# Designing a minibinder against LptA

The target is the lipopolysaccharide export system protein LptA from Halomonas.

Target sequence: MKANAFFYGSLFSLALVLSASTVYAAPSDPVHVEADQLDIDQRAGTAVYRGNVEIRQGEMRLRGDQVEIERNEAGELSRATAIGDRAYMRHRPDGQEELMEGQARQIIYHLAERRVELINRAELTQAGDRFTGGRLEYFIDREVVQARSDVEGSENQRIRMTLQPEKPSK

Starting binder sequence: MSESEFDDFEFLLARLMRAVDVIAERADDDGDDDVEAIREALRSMGFEIVLRNGNNLKFKSEQ

Structure prediction before any mutation:
């Protein structure tokens, strides 16, 4: 079903050719983007949304003063960066668990690694657990949070962790 | 676990970049109706972009 050669090249061709090769599941909710400005550098493979940026789709939200999206040298989407005081993200992981929410001055999504980095005054709430620190990493596939304190000025930004007790039902 | 292959957040980011490609491609044509063609193409992709400064794609699609 997946990995057909025909679908292989359609992503590169055009969005306008979608109707000929749509065998996959229907797309989800519409994507809504608000910003003051969009700067596109086609050679560099970057797009920068600036000014009160809000991006949403269904229950997903991304907010910041600036959101940048980058491609690697192969032309594939590689990184998304939200910057603000503070930038904000929310997402509902698979399995219909609690919403994940994050805030930091920088939120960086590394697509190939499926890793989210929250840098400077970072806070992350996942499944009732709350993490704070100078730098947090969230590994999407493993649903693991790692905390680091190697951010400059981190002497005043302690790593703190508040966990909800997990017990068998009574 | 086929649902994890289509993480909604990664899909969103990919669609954002595809929309940028559509805008950039049509902006080169410099036609009088480039804004309308861009808006129609984005809407057919399930995309609504509202810009207030610089590139003025002021378009909303509400259900």
């Amino acid at each position: 079903m997946k990995a057909n050669a025909f679908f292989y090249g359609s992503l590169f061709s055009l969005a306008l050719v979608l109707s000929a090769s749509t065998v996959y599941a229907a797309p989800s909710d519409p994507v809504h983007v608000e910003a003051d400005q969009l700067d596109i550098d086609q050679r560099a493979g970057t797009a920068v949304y600036r000014g009160n940026v809000e991006i949403r789709q269904g229950e997903m939200r991304l907010r910041g003063d600036q959101v940048e999206i980058e491609r690697n040298e192969a032309g594939e989407l590689s990184r998304a960066t939200a910057i603000g005081d503070r930038a904000y993200m929310r997402h509902r992981p698979d399995g219909q668990e609690e919403l994940m929410e994050g805030q930091a001055r920088q939120i960086i999504y590394h697509l190939a690694e499926r890793r989210v980095e929250l840098i400077n005054r970072a806070e992350l709430t996942q499944a009732g657990d709350r993490f704070t620190g100078g730098r947090l990493e969230y590994f999407i596939d493993r649903e693991v949070v790692q905390a680091r304190s190697d951010v400059e000025g981190s002497e005043n930004q302690r790593i703190r962790m508040t966990l909800q007790p997990e017990k068998p039902s009574k | 676990m086929s649902e994890s292959e289509f993480d909604d957040f990664e899909f969103l980011l990919a669609r954002l970049m595809r929309a940028v490609d559509v805008i950039a491609e049509r902006a080169d044509d410099d036609g009088d109706d480039d804004v309308e063609a861009i808006r129609e193409a984005l809407r057919s992709m399930g995309f609504e972009i509202v810009l207030r400064n610089g590139n003025n794609l002021k378009f909303k699609s509400e259900q």

All structures and binding outcomes here come from models, and none has been measured.

## The binder helix and paired strands

The first variant combines E5Y, E10F and E48P, and is predicted to impair binding. It cannot be placed reliably on the target, so only the old contacts offer clues. Binder E10 hydrogen-bonds to target Y109 and forms a salt bridge with target R114, which phenylalanine cannot do. Binder E48 pairs its backbone with target V31 and V33, and proline lacks the amide hydrogen such pairing uses. Either loss could be responsible.

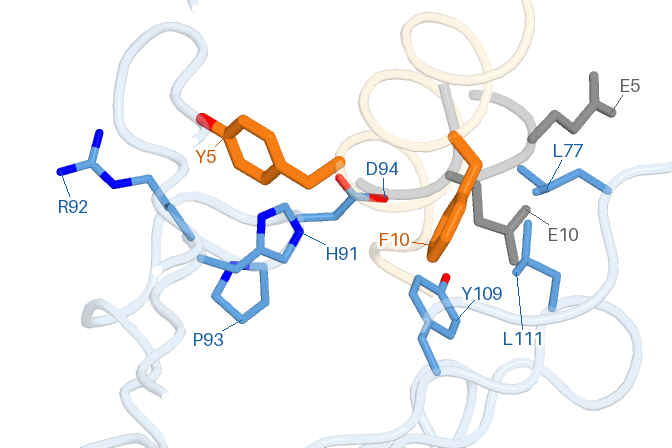
E5Y and E10F near target H91 and Y109, with the variant laid onto the earlier pose, old side chains in gray, new ones in orange and target residues in blue. Throughout, dashed lines are the polar contacts of just the one model drawn; the text counts only contacts that most of the models share.

The swaps M17N, A24I and E62K together are predicted to improve binding greatly. In the binder helix, M17 lies against target I69, E70, R71 and L77, whereas N17 makes fewer contacts but hydrogen-bonds to R71. Binder I24 fills space beside target I40 and Q42 that alanine hardly reaches, and binder K62 gains a backbone hydrogen bond to Q42. This variant becomes the incumbent, the best design so far and the base for further swaps.

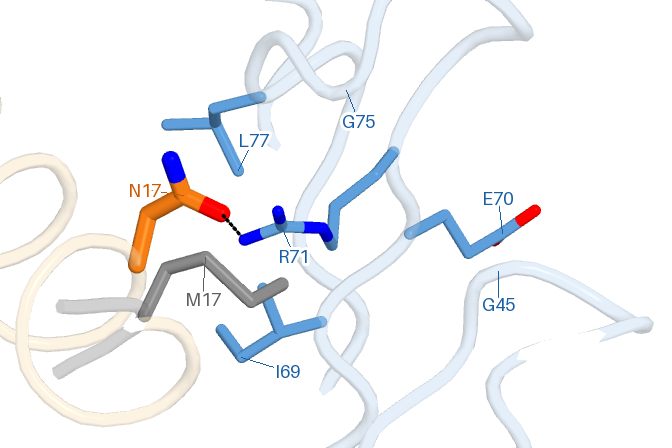
M17N beside target I69, R71 and L77.

L57V, in the binder's second strand, underperforms the incumbent in silico. Valine still touches target L38, but binder N56 and K58 lose contacts with target Q37 and D39. The shorter, branched side chain may shift how the strand sits.

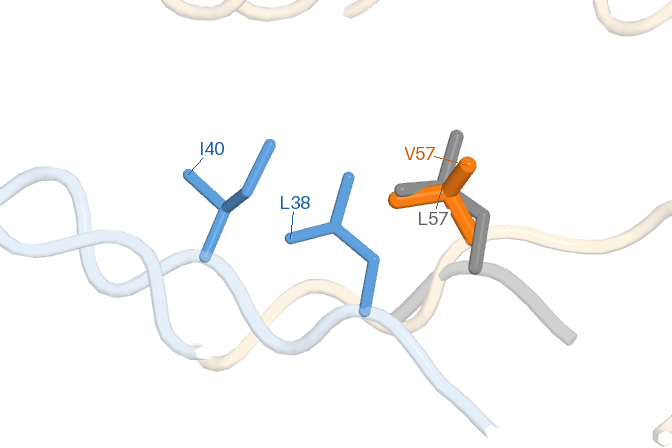
L57V beside target L38 and I40.

A variant with E10D, A14M and L51M is expected to be a much weaker binder, and no dependable complex emerges. Aspartate keeps the charge of binder E10 but may be too short to reach target Y109 and R114. Methionine also adds bulk at binder position 14, near target L77, and replaces the leucine lying against target Q37 and L38. The effects cannot be separated.

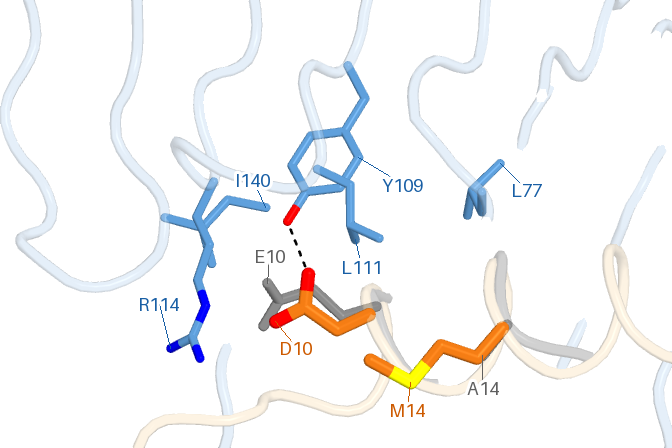
E10D and A14M near target L77, Y109 and R114.

Together, L16F, E48R and V50E are predicted to destabilize the complex severely. Binder F16 keeps leucine's contacts with target I55 and I69 and extends to V33, which binder I49 no longer touches. The strand's backbone bonds survive, but binder E50 sits near the like-charged target E34. Crowding and repulsion are both plausible causes.

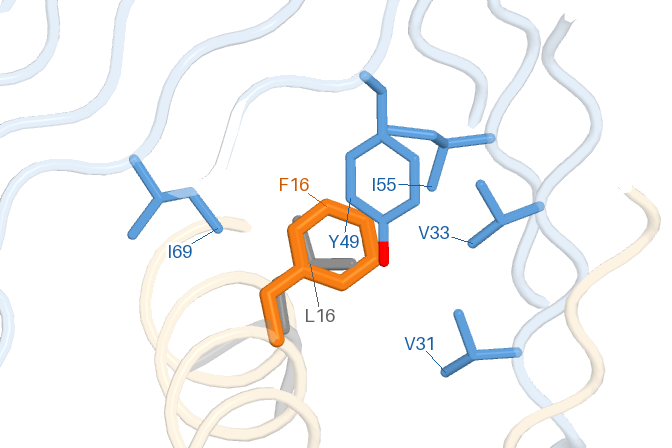
L16F among target V33, I55 and I69.

The combination of D7N, F47T and L51W is predicted to impair binding. Binder position 7 trades its contacts with target H91, D94 and I140 for a hydrogen bond to R114. Binder T47 retains target V31 but loses V33, probably leaving this nonpolar surface less covered. Binder W51 is larger than leucine yet finds no new partners.

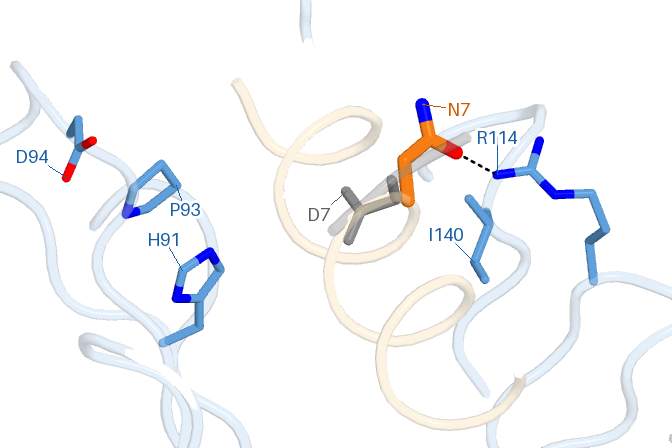
D7N near target H91, D94 and R114.

The reversion N17M is expected to give a weaker binder. Methionine regains target I69 and E70 but forfeits the hydrogen bond to R71. This single swap shows that asparagine contributes to the earlier predicted gain, and suggests that a well-placed polar group is worth more here than broader contact.

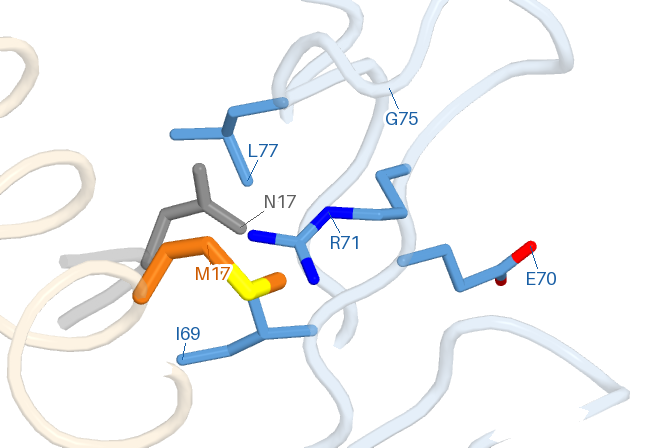
N17M beside target I69, E70, R71 and L77.

## The C-terminal strand and its surroundings

N56V leaves predicted binding about the same, and the incumbent stays. This binder loop position loses its hydrogen bonds to target Q37 and L38, while binder N53 gains a backbone bond to target D36, perhaps in compensation.

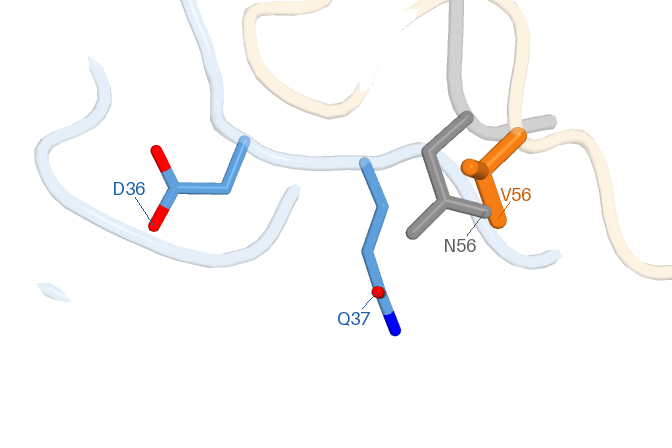
N56V beside target D36 and Q37.

F59Y is predicted to stabilize the complex and becomes the incumbent. The binder's ring still rests against target I40, and tyrosine now hydrogen-bonds to target Q42. Its hydroxyl appears to suit this boundary between nonpolar and polar surface.

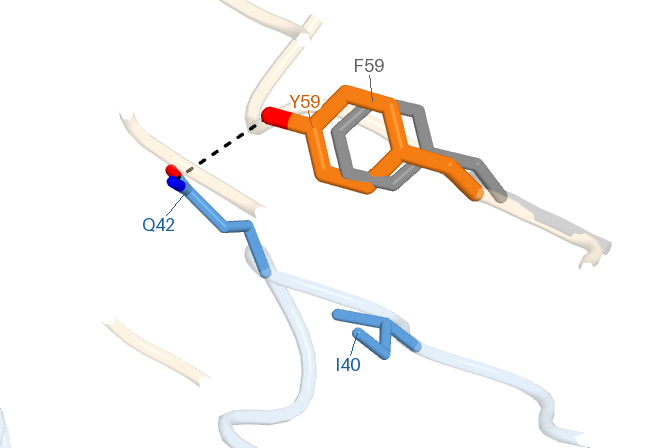
F59Y beside target I40 and Q42.

A variant carrying E5Y, L12M and F47I performs on a par with the incumbent in silico and is set aside. Binder Y5 reaches target H91, P93, Q96 and M100, where glutamate had no lasting contact. Binder M12 keeps leucine's partners and adds target Q57, but binder I47 loses target V33 and only grazes V31. Gains and losses may cancel.

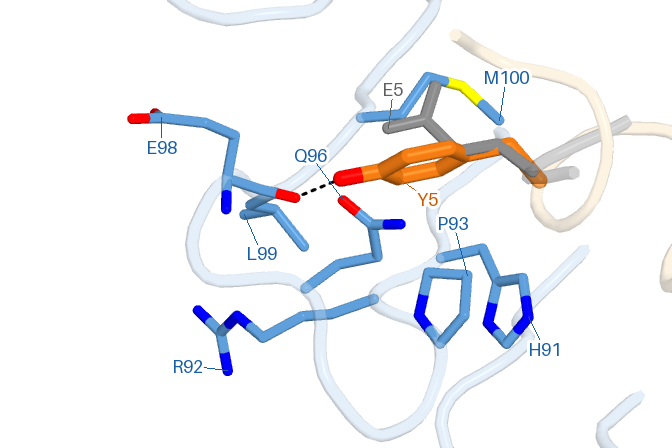
E5Y among target H91, P93, Q96 and M100.

With F11M, I49V and Y59Q, the design is expected to be a far weaker binder. Binder position 11 loses target P27, binder V49 scarcely reaches target V33, and binder Q59 keeps target I40 but drops the bond to Q42. Each swap thins the interface, so the damage may be cumulative.

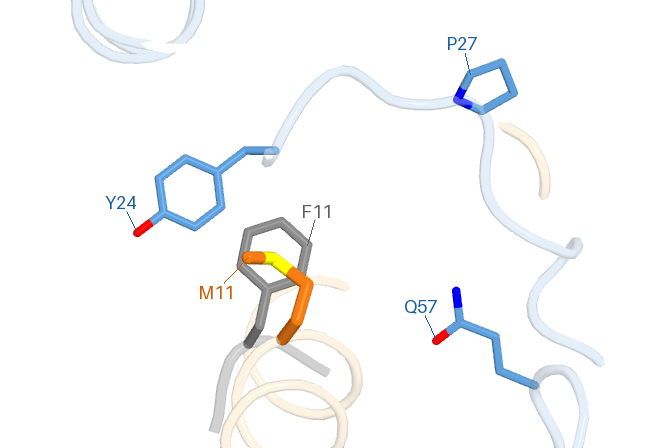
F11M near target Y24, P27 and Q57.

K62S makes no appreciable difference to predicted binding and is not kept. Serine stays against target Q42 and forms backbone hydrogen bonds with Q42 and R43. The binder's tail apparently does not need lysine's length or charge.

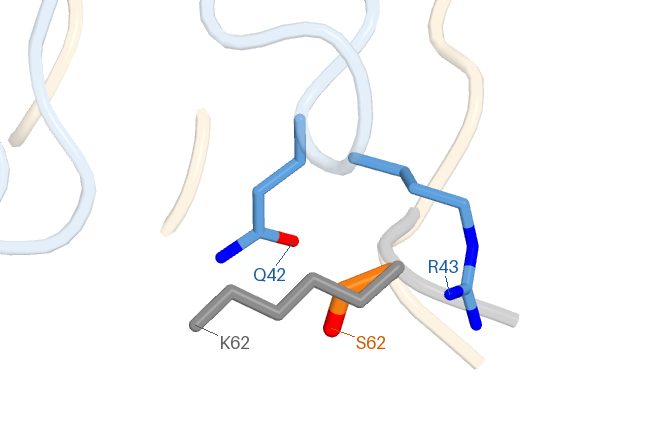
K62S beside target Q42 and R43.

D29K outperforms the incumbent in silico and replaces it. Neither residue at this binder helix position makes steady contact with the target. Elsewhere, binder F9 gains target R90 and M100, while binder K60 loses a salt bridge to target D41. The contacts offer no clear explanation, though a change in overall charge or helix stability is possible.

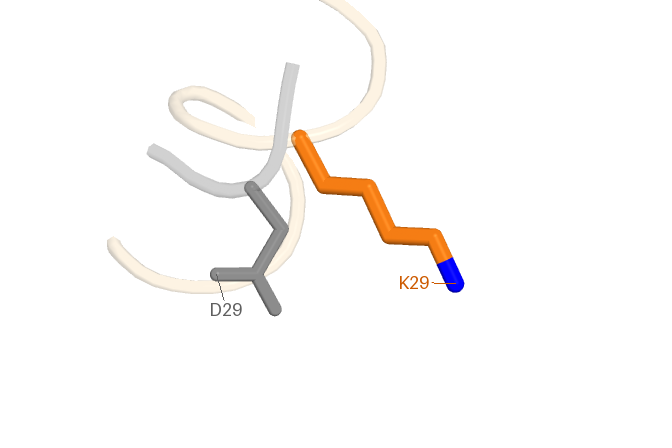
D29K, with no target residue close enough to be drawn.

N53L, K58P and K62E together are predicted to impair binding severely. Binder K58 pairs its backbone with target L38 and I40. Proline loses that pairing, and binder N56 also lets go of L38. Binder E62 leaves target Q42, while binder L53 gains a backbone bond to target D36. Disrupted strand pairing is the likeliest cause, although no swap is isolated.

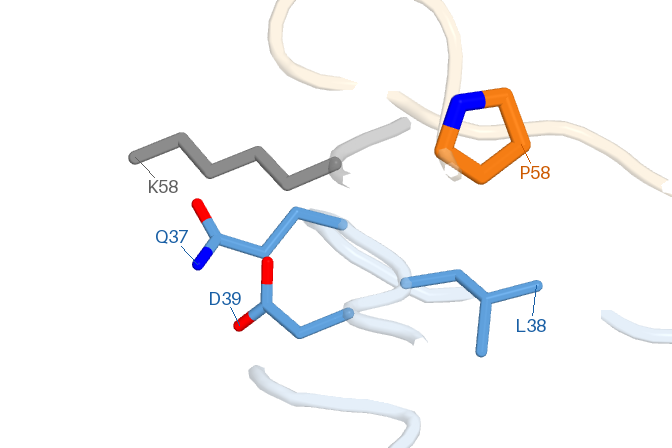
K58P beside target Q37, L38 and D39.

## The N-terminus and the helix face

The variant with S2F, V20I and S61P is expected to be a stronger binder and becomes the incumbent. Where binder S2 only brushes the target, F2 settles among target M100, L124, Q126, F131, Y138 and V145. Binder I20 exchanges target I40 for I69, and binder P61 remains peripheral. Burying a ring in that largely hydrophobic patch is an attractive explanation, but the credit belongs to the set.

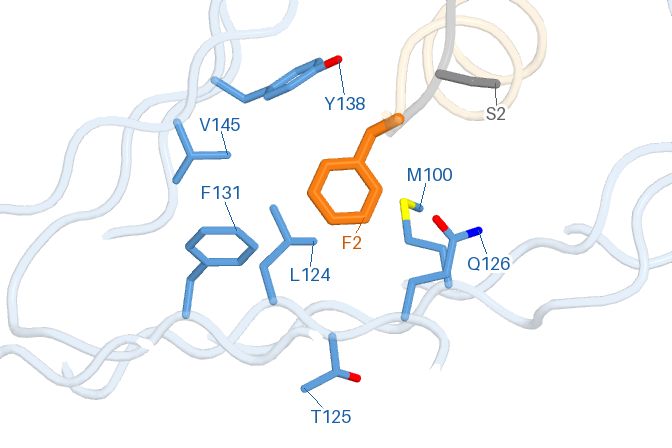
S2F among target L124, F131, Y138 and V145.

Combining L12A, N17Q and N53Q is predicted to destabilize the complex greatly, leaving no trustworthy binding geometry. Alanine is probably too small to replace binder L12 against target V31, I55 and M60. The longer glutamine may also miss the bonds that binder N17 makes to target R71 and the G75 backbone. Binder N53 has little contact to lose.

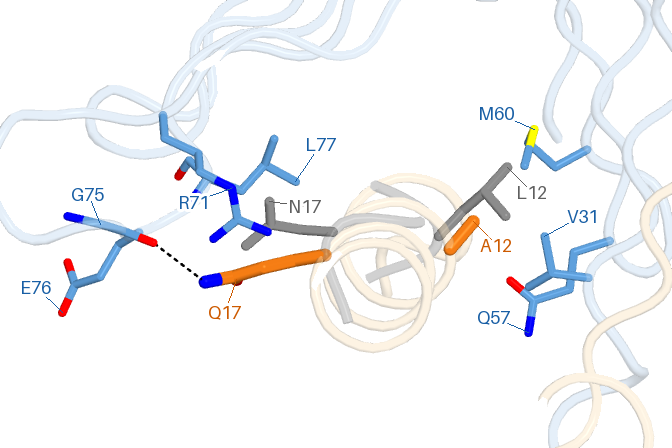
L12A near target V31 and M60, and N17Q near target R71 and G75.

The set F2W, N17K and L51Q underperforms by a wide margin in silico. Binder W2 stays in the hydrophobic patch but loses target M100 and the backbone bond to Y138. Binder K17 no longer hydrogen-bonds to target R71 and brings a positive charge beside it. Binder Q51 only skims the strand that leucine covered. Any of these could contribute.

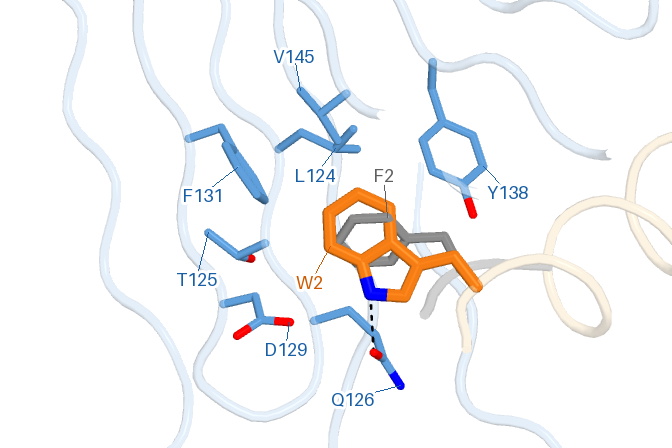
F2W among target L124, Q126, F131 and Y138.

M1N leaves predicted binding essentially unchanged, so methionine stays. Asparagine gives up the contacts with target F131 and E143, which suggests that the binder's first residue adds little.

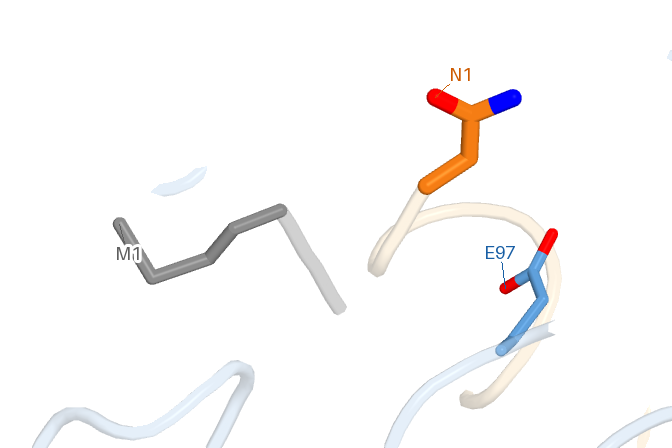
M1N near target E97, with the old binder laid onto the new pose.

I24L, D28T and I49L together are predicted to impair binding. Binder L24 still touches target I40 and Q42, and binder L49 still touches target V33, while binder T28 loses a faint contact with Q42. Binder Y59 also loses its hold on Q42, so small changes of shape may be unsettling a neighbor.

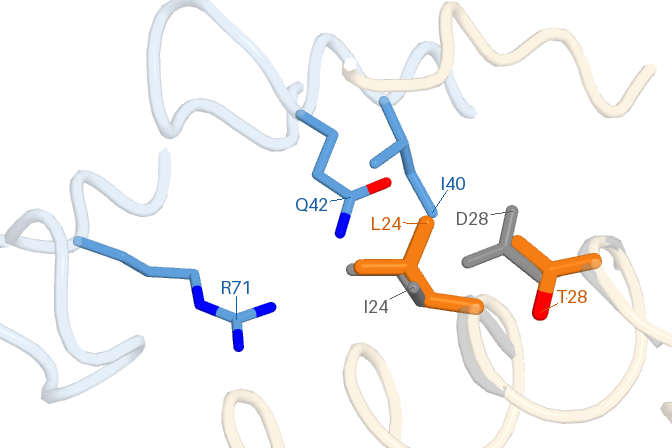
I24L and D28T near target I40, Q42 and R71.

## The whole interface

The best design carries S2F, M17N, V20I, A24I, D29K, F59Y, S61P and E62K. It has a confidently modelled interface and is predicted to bind far better than the starting design.

Final binder sequence: MFESEFDDFEFLLARLNRAIDVIIERADKDGDDDVEAIREALRSMGFEIVLRNGNNLKYKPKQ

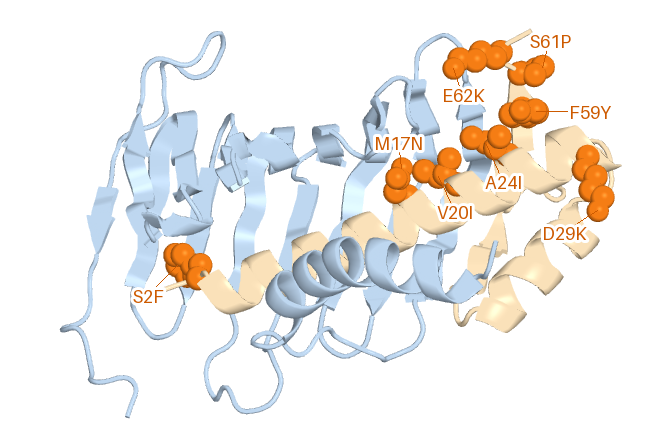
The final complex, with the target in pale blue, the binder in pale orange and side chains that differ from the start as orange spheres.

The predictions favor a binder that pairs with the target's backbone from V31 to Q42 and lays a helix over the adjoining hydrophobic surface. Binder positions 48, 50, 58 and 60 carry much of that pairing. Variants with proline at 48 or 58, or with an acid at 50 beside target E34, fare poorly.

Nonpolar side chains appear to need a close fit. The favored binder has F2 in the patch around target F131 and Y138, F11 against target P27, and L12 and L16 around target I55. It places F47 and I49 over target V33, I24 against target I40, and L51 and L57 against target L38. Only the preference at 57 is tested alone, and the rest are inferred from combined swaps.

Among polar contacts, the best supported are binder N17 to target R71 and binder Y59 to target Q42. Binder E10, bridging target Y109 and R114, also seems worth keeping, and lysine is favored over aspartate at binder position 29 despite making no steady contact. Binder positions 1, 56 and 62 tolerate some change, whereas the predictions discourage shortening buried side chains or placing like charges together.